We started with a 93-residue minibinder that lay with two helices against its target, an archaeal flavodoxin-like domain-containing protein.

The target sequence, possibly one domain of that protein, was: MSDSSLLILFGSESGNAEDLASIAEKQAKSQGLSPTVKGMDEIEIGDLAGSKNVLIYCSTWGEGEMPDNAIDLWEAANGDSPPNLEGCNFAICALGDTSYEFFCQSGKDWDGWFEKQGATRVLDRLDCDVEYDDPAAEFTASALSIFASLGGGPQQNPMP

The starting binder was: MRKLTKEERKERRKRKRKAFKRINAQKKRVIEEALEEHAGDSEAEQKAEVKKILRRFMRLYQRADRYPGFFYLSPEEQDEIIAELLAEIEREE

Predicted structure:
């Protein structure tokens, strides 16, 4: 059977990215994926090795900084032994505020890091301003459709 | 200012999440009140008001995070500081 697992990660301080991750989990289940939601403080960087599909919701804090729950993971990502992510498919939804200079910097940092580690970007990163609900919902639907088609989801419908 | 241990950073994050959930509830109420006040306005005007509130609360979260000891204060003390910070932010708008 095709591996339909999906790791959904969130980096959030105010809870917005966590809320989006929870919504994505429900929608992923309805599309036959096997989602697991984790805060970035709930995994070690080596746990990403062997992950097939990764969906990330990450906000930016302060002057372009990682959210508090992502600081340790990001430190490890830049440490001595970062994992090889060949075979990993990823998509990132970044949350930010265009009134700040370093708009969505944390999401941009993770996006570059995943690619550097050999992962495949299956959907261009979305950088959201404070009004993120509609664009993030569209992004989530697109990302889940792609992950479902890669993992052999419950329906094998032809593309329109 | 000593470096926090891993356990102390985890406890602070837990308190931060709890306090920010209360601020999130306040933000929701402020948005609902603004939409009621502007119910006769165009959709574009309503969205502009909501966007202004979202930016205001973004600044609030960051100032509360930098306020010494904020997450260890009582909810009542937190509410007083939140009101002061919001007033400061609104004057800057």
């Amino acid at each position: 059977m095709s591996d339909s697992s999906l790791l959904i990660l969130f980096g959030s301080e105010s809870g917005n990215a966590e809320d989006l991750a929870s919504i994505a989990e429900k929608q992923a289940k309805s599309q036959g994926l096997s989602p697991t939601v984790k805060g970035m403080d709930e995994i070690e960087i080596g746990d990403l090795a062997g992950s097939k599909n990764v969906l990330i919701y990450c906000s930016t804090w302060g002057e372009g900084e990682m959210p508090d729950n992502a600081i340790d993971l990001w430190e490890a990502a830049n440490g001595d032994s970062p994992p090889n992510l060949e075979g990993c498919n990823f998509a990132i939804c970044a949350l930010g505020d265009t009134s700040y200079e370093f708009f969505c910097q944390s999401g941009k940092d993770w996006d570059g890091w995943f690619e550097k580690q050999g992962a495949t970007r299956v959907l261009d990163r979305l950088d959201c301003d404070v009004e993120y609900d509609d664009p993030a919902a569209e992004f989530t639907a697109s990302a889940l459709s792609i992950f479902a088609s890669l993992g052999g989801g419950p329906q094998q419908n032809p593309m329109p | 200012m000593r470096k926090l241990t891993k356990e102390e950073r985890k406890e602070r994050r837990k308190r931060k999440r709890k306090a920010f959930k209360r601020i999130n509830a306040q933000k929701k109420r402020v948005i609902e009140e603004a939409l009621e006040e502007h119910a006769g306005d165009s959709e574009a005007e309503q969205k502009a008001e909501v966007k202004k509130i979202l930016r205001r609360f973004m600044r609030l979260y960051q100032r509360a995070d930098r306020y010494p000891g904020f997450f260890y204060l009582s909810p009542e003390e937190q509410d007083e500081i939140i009101a002061e910070l919001l007033a400061e932010i609104e004057r800057e708008e």

No affinity was measured here; the structures and outcomes alike were computed predictions.

The binder's first helix faced acidic target residues with R9, K16 and R17, and rested F20 against target E13, S14 and W61. Its second helix set K51, L54 and R55 along the target's D129–E131 loop, and gathered Y61, Q62 and D65 around target W61. Each variant was made from the best design so far, the parent.

The first variant carried L54→F and Q62→S, and was predicted to bind far worse. In the parent, L54 had leaned on target V130 and E131, while Q62 lay against target W61 and Y100 and hydrogen-bonded to the target's G62 backbone. Serine may have been too short for that job, but no reliable pose emerged to show it.

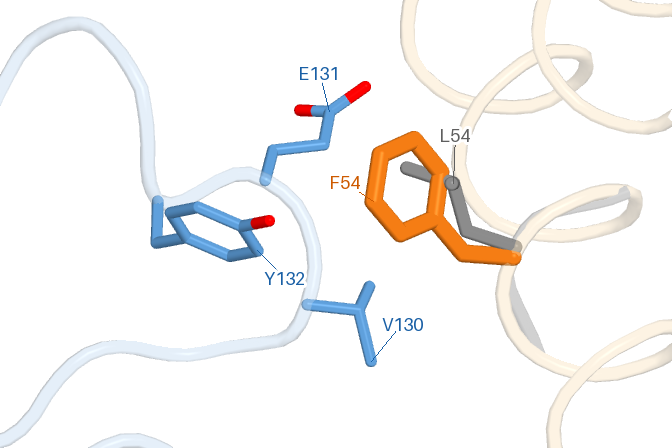
L54→F beside target V130, E131 and Y132, with the old side chain gray, the new one orange and target residues blue. These views use one predicted model apiece and draw its polar contacts as dashes; the discussion ignores those that don't recur across predictions.

With K47→S and L54→V, the predicted effect was negative. Position 47 only grazed target E131 either way. The smaller valine kept target V130 but lost E131, the binder shifted, and its R55 lost a salt bridge to target D97. New salt bridges from the first helix apparently did not compensate.

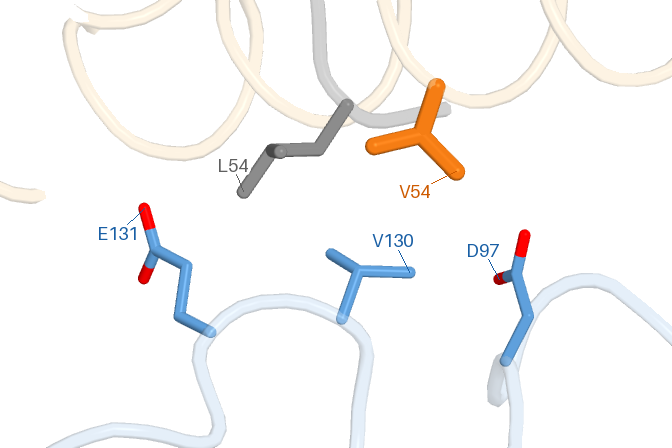
L54→V with target D97, V130 and E131.

Next came R55→E and Q62→I, a pair far inferior by the score. R55 had formed salt bridges with target D97 and D129 and a hydrogen bond with T98. Glutamate gave these up and put a negative charge near D97, a likely repulsion. Isoleucine still touched the target's two aromatic rings but could not hydrogen-bond to its backbone.

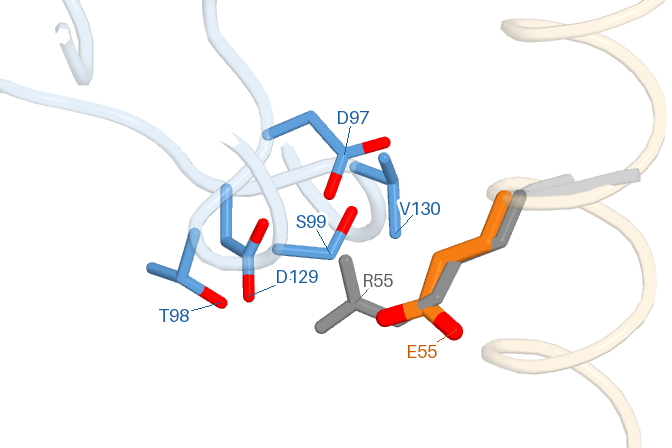
R55→E among target D97, T98, S99, D129 and V130.

K16→F with R66→M was expected to reduce affinity sharply. K16 had bridged target E13 and D68, which an uncharged ring cannot do, whereas R66 had only brushed target G62. That made the lysine the likelier loss, although the variant could not be placed with confidence.

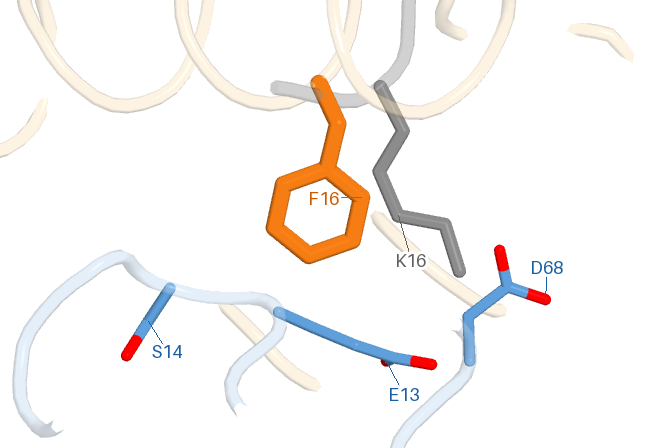
K16→F near target E13, S14 and D68.

The neighbouring swaps M58→F and R59→K gave a variant predicted to bind worse. Phenylalanine settled against target D97 and Y100, which methionine had hardly reached, while lysine lost arginine's hydrogen bond to target S99. Perhaps a greasy ring beside a carboxylate was a poor trade for a polar bond.

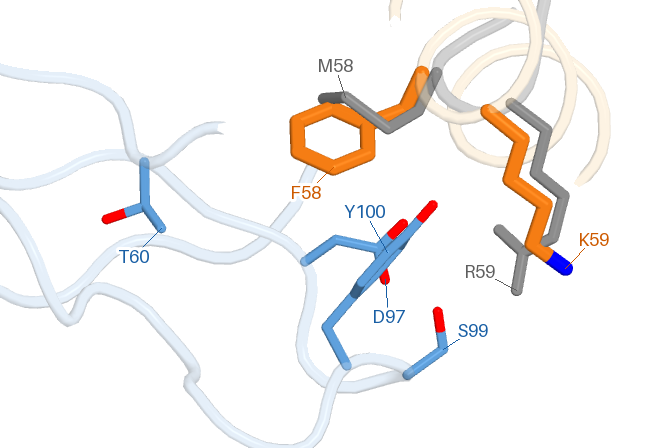
M58→F and R59→K with target T60, D97, S99 and Y100.

For L54→Y with D65→L, the predicted effect was strongly negative. Tyrosine kept leucine's partners, reached target Y132 and hydrogen-bonded to target D133. Leucine at 65 removed a like charge near target E13, but also the hydrogen bond to target W61. Binder F20 came off that tryptophan too, and binder R55 lost target D129 and V130, so local gains came with losses across both helices.

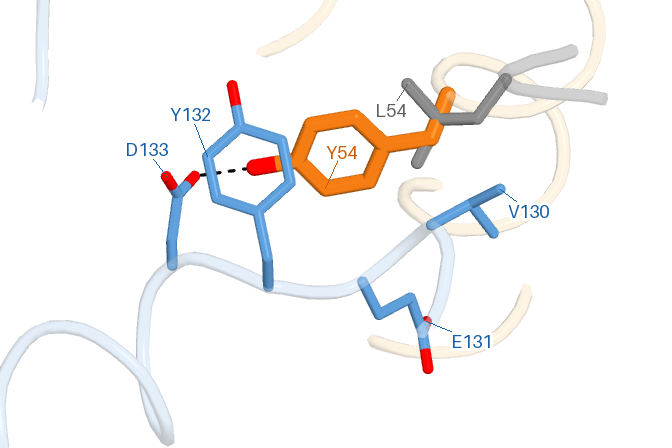
L54→Y alongside target V130, E131, Y132 and D133.

R55→G and Q62→E together were far inferior by the score. Glycine removed the side chain that had paired with target D97 and D129, and it tends to loosen a helix. Glutamate brought negative charge toward an already acidic target. Either could have mattered, and there was no trustworthy pose to inspect.

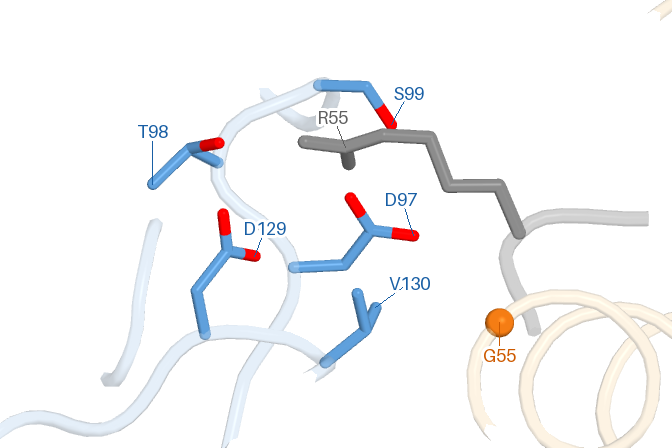
R55→G with target D97, T98, S99, D129 and V130.

The variant with Y61→H and Q62→G was predicted to bind much worse. Histidine held on to target S14 but lost target W61, and glycine kept almost none of glutamine's contacts. Binder F20 also lost its packing with the tryptophan, and binder D65 its hydrogen bond, suggesting that the cluster around this ring worked as a unit.

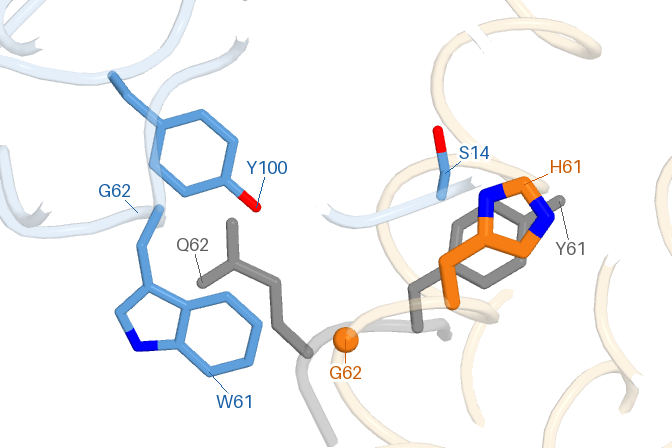
Y61→H and Q62→G around target S14, W61, G62 and Y100.

L54→A with Q62→K was expected to reduce affinity. Alanine reached only target V130, and lysine merely skimmed target W61 and Y100, without the backbone hydrogen bond. The binder moved, gaining polar contacts along its first helix while its R55 let go of target T98 and D129.

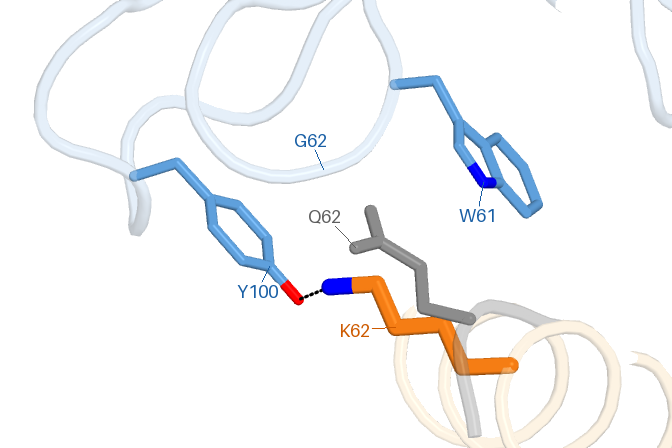
Q62→K beside target W61, G62 and Y100.

Then came L54→S and R55→T, whose predicted effect was negative and large. Serine retained only target V130, and threonine replaced arginine's network with a hydrogen bond to target D97. Farther off, binder N24 and Q62 lost their hydrogen bonds to the target backbone, so the cost may have spread beyond the shortened side chains.

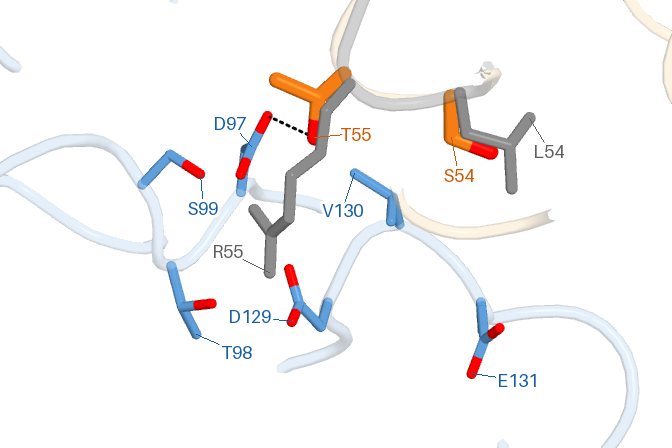
L54→S and R55→T with target D97, T98, S99, D129, V130 and E131.

Two asparagine swaps, Q62→N and D65→N, proved inferior by the score. N62 preserved much of glutamine's role, touching target W61 and hydrogen-bonding to target Y100 and the G62 backbone. N65, however, lost its hold on the tryptophan. As with leucine earlier, removing the charge near target E13 brought no net benefit in this pairing.

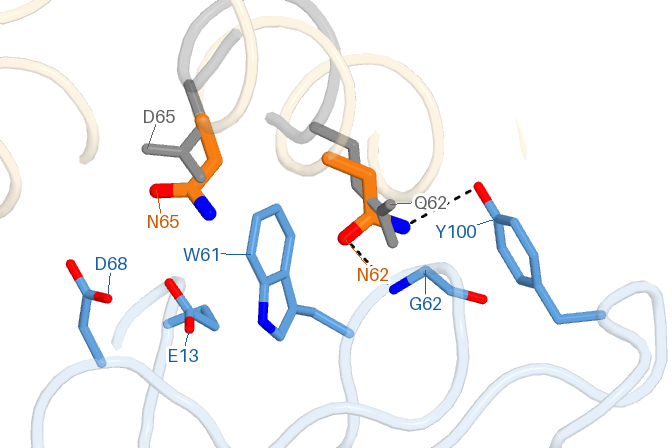
Q62→N and D65→N among target E13, W61, G62, D68 and Y100.

R17→H with R55→Y was predicted to bind worse. Histidine gave up the salt bridge to target E18 and found no lasting partner. Tyrosine left target D97 and D129 to lie along V130, E131 and D133, hydrogen-bonding to the last. Meanwhile binder Q62 lost its bond to the target backbone, and these effects could not be separated.

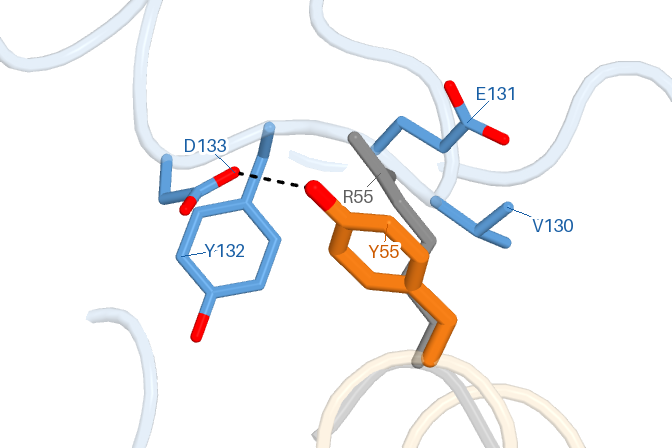
R55→Y near target V130, E131, Y132 and D133, with the old binder laid onto the new pose.

K21→R with M58→N was expected to enhance affinity. Where lysine had had no stable partner, arginine formed salt bridges with target E18 and D19. Asparagine turned methionine's glancing contact with target D97 into a hydrogen bond. Both plausibly suited the acidic surface, although binder L54 slipped off target E131. Neither swap was tested alone, and both passed into the new parent.

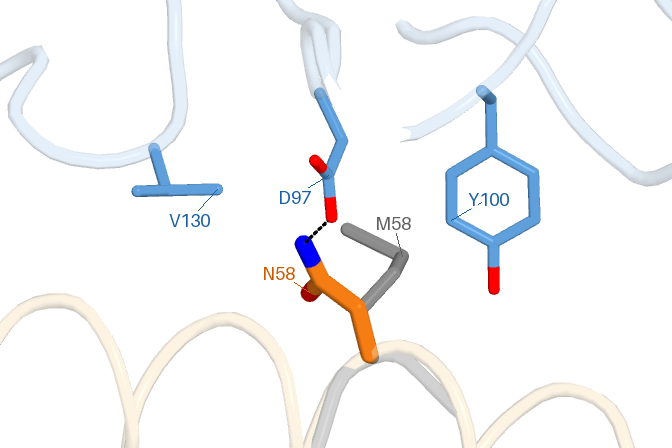
M58→N with target D97, Y100 and V130.

On that parent, K47→R and R55→Y were superior by the score, and both were carried forward. R47 made no steady contact where lysine had grazed target E131. Tyrosine again traded arginine's salt bridges for packing against target E131 and D133 and a hydrogen bond to D133. The pose shifted: binder R9 gained target I71 and E75, and binder R12 paired with target D68, while binder R17 lost target E18 and binder K51 left target V130 and E131.

The same tyrosine swap had thus appeared with opposite outcomes. Both the parent and the accompanying swap differed, so its value probably depended on context.

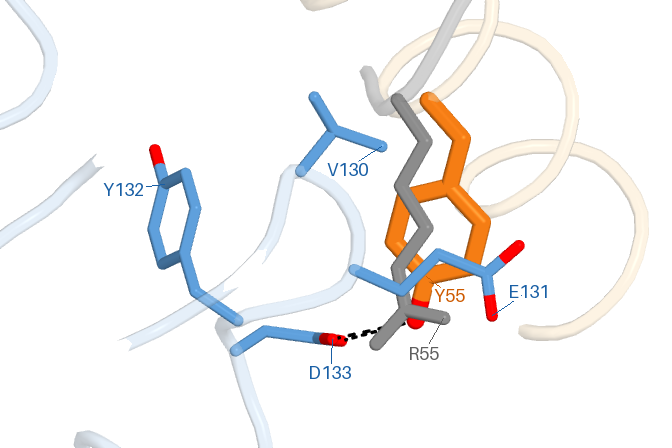
R55→Y beside target V130, E131, Y132 and D133, with the old binder superimposed on the new pose.

R59→L with D65→F gave a strongly negative predicted effect. In the shifted parent, R59 had lain against target V130 and formed a salt bridge with E131, while D65 touched target W61 and hydrogen-bonded to the target's G62 backbone. Hydrophobic side chains could supply neither polar link, which may explain why no dependable pose was found.

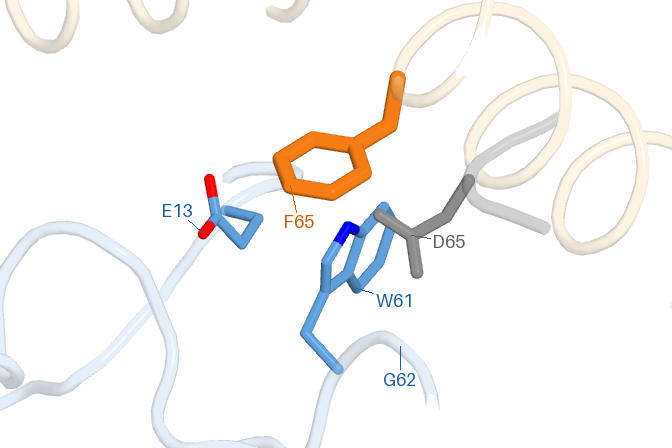
D65→F near target E13, W61 and G62.

The best design overall therefore carried K21→R, K47→R, R55→Y and M58→N. It was predicted to bind far better than the start, with a confidently modelled interface.

Its sequence was: MRKLTKEERKERRKRKRKAFRRINAQKKRVIEEALEEHAGDSEAEQRAEVKKILYRFNRLYQRADRYPGFFYLSPEEQDEIIAELLAEIEREE

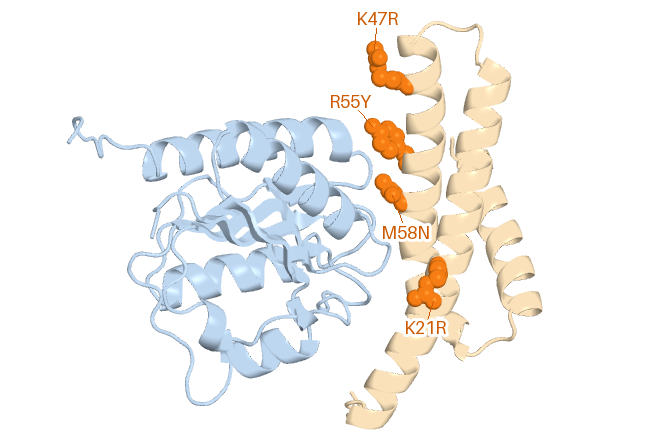
The whole final complex, with the target pale blue, the binder pale orange and the side chains that differ from the start as orange spheres.

So what did this target want? On the binder's first helix, the predictions favored positive side chains, R9, R12 and K16, facing target E13, D68, D72 and E75. Around target W61 they favored the binder's aromatic F20 and Y61, together with N24, Q62 and D65, polar residues that hydrogen-bonded to nearby target backbone.

Along the target's V130–D134 stretch, the favored binder had K51 and R59 for salt bridges, Y55 for packing and a hydrogen bond, and the small amide N58, which ended up bonded to target N16 and the V130 backbone. Binder R21 and R47 were retained but made no steady contact in the final pose.

The predictions argued against adding negative charge near target D97, making binder positions 16 or 65 hydrophobic, and thinning the cluster around target W61. Every variant that replaced binder L54 or Q62 was also inferior by the score. Because the swaps always came in pairs, each of these preferences remained an inference.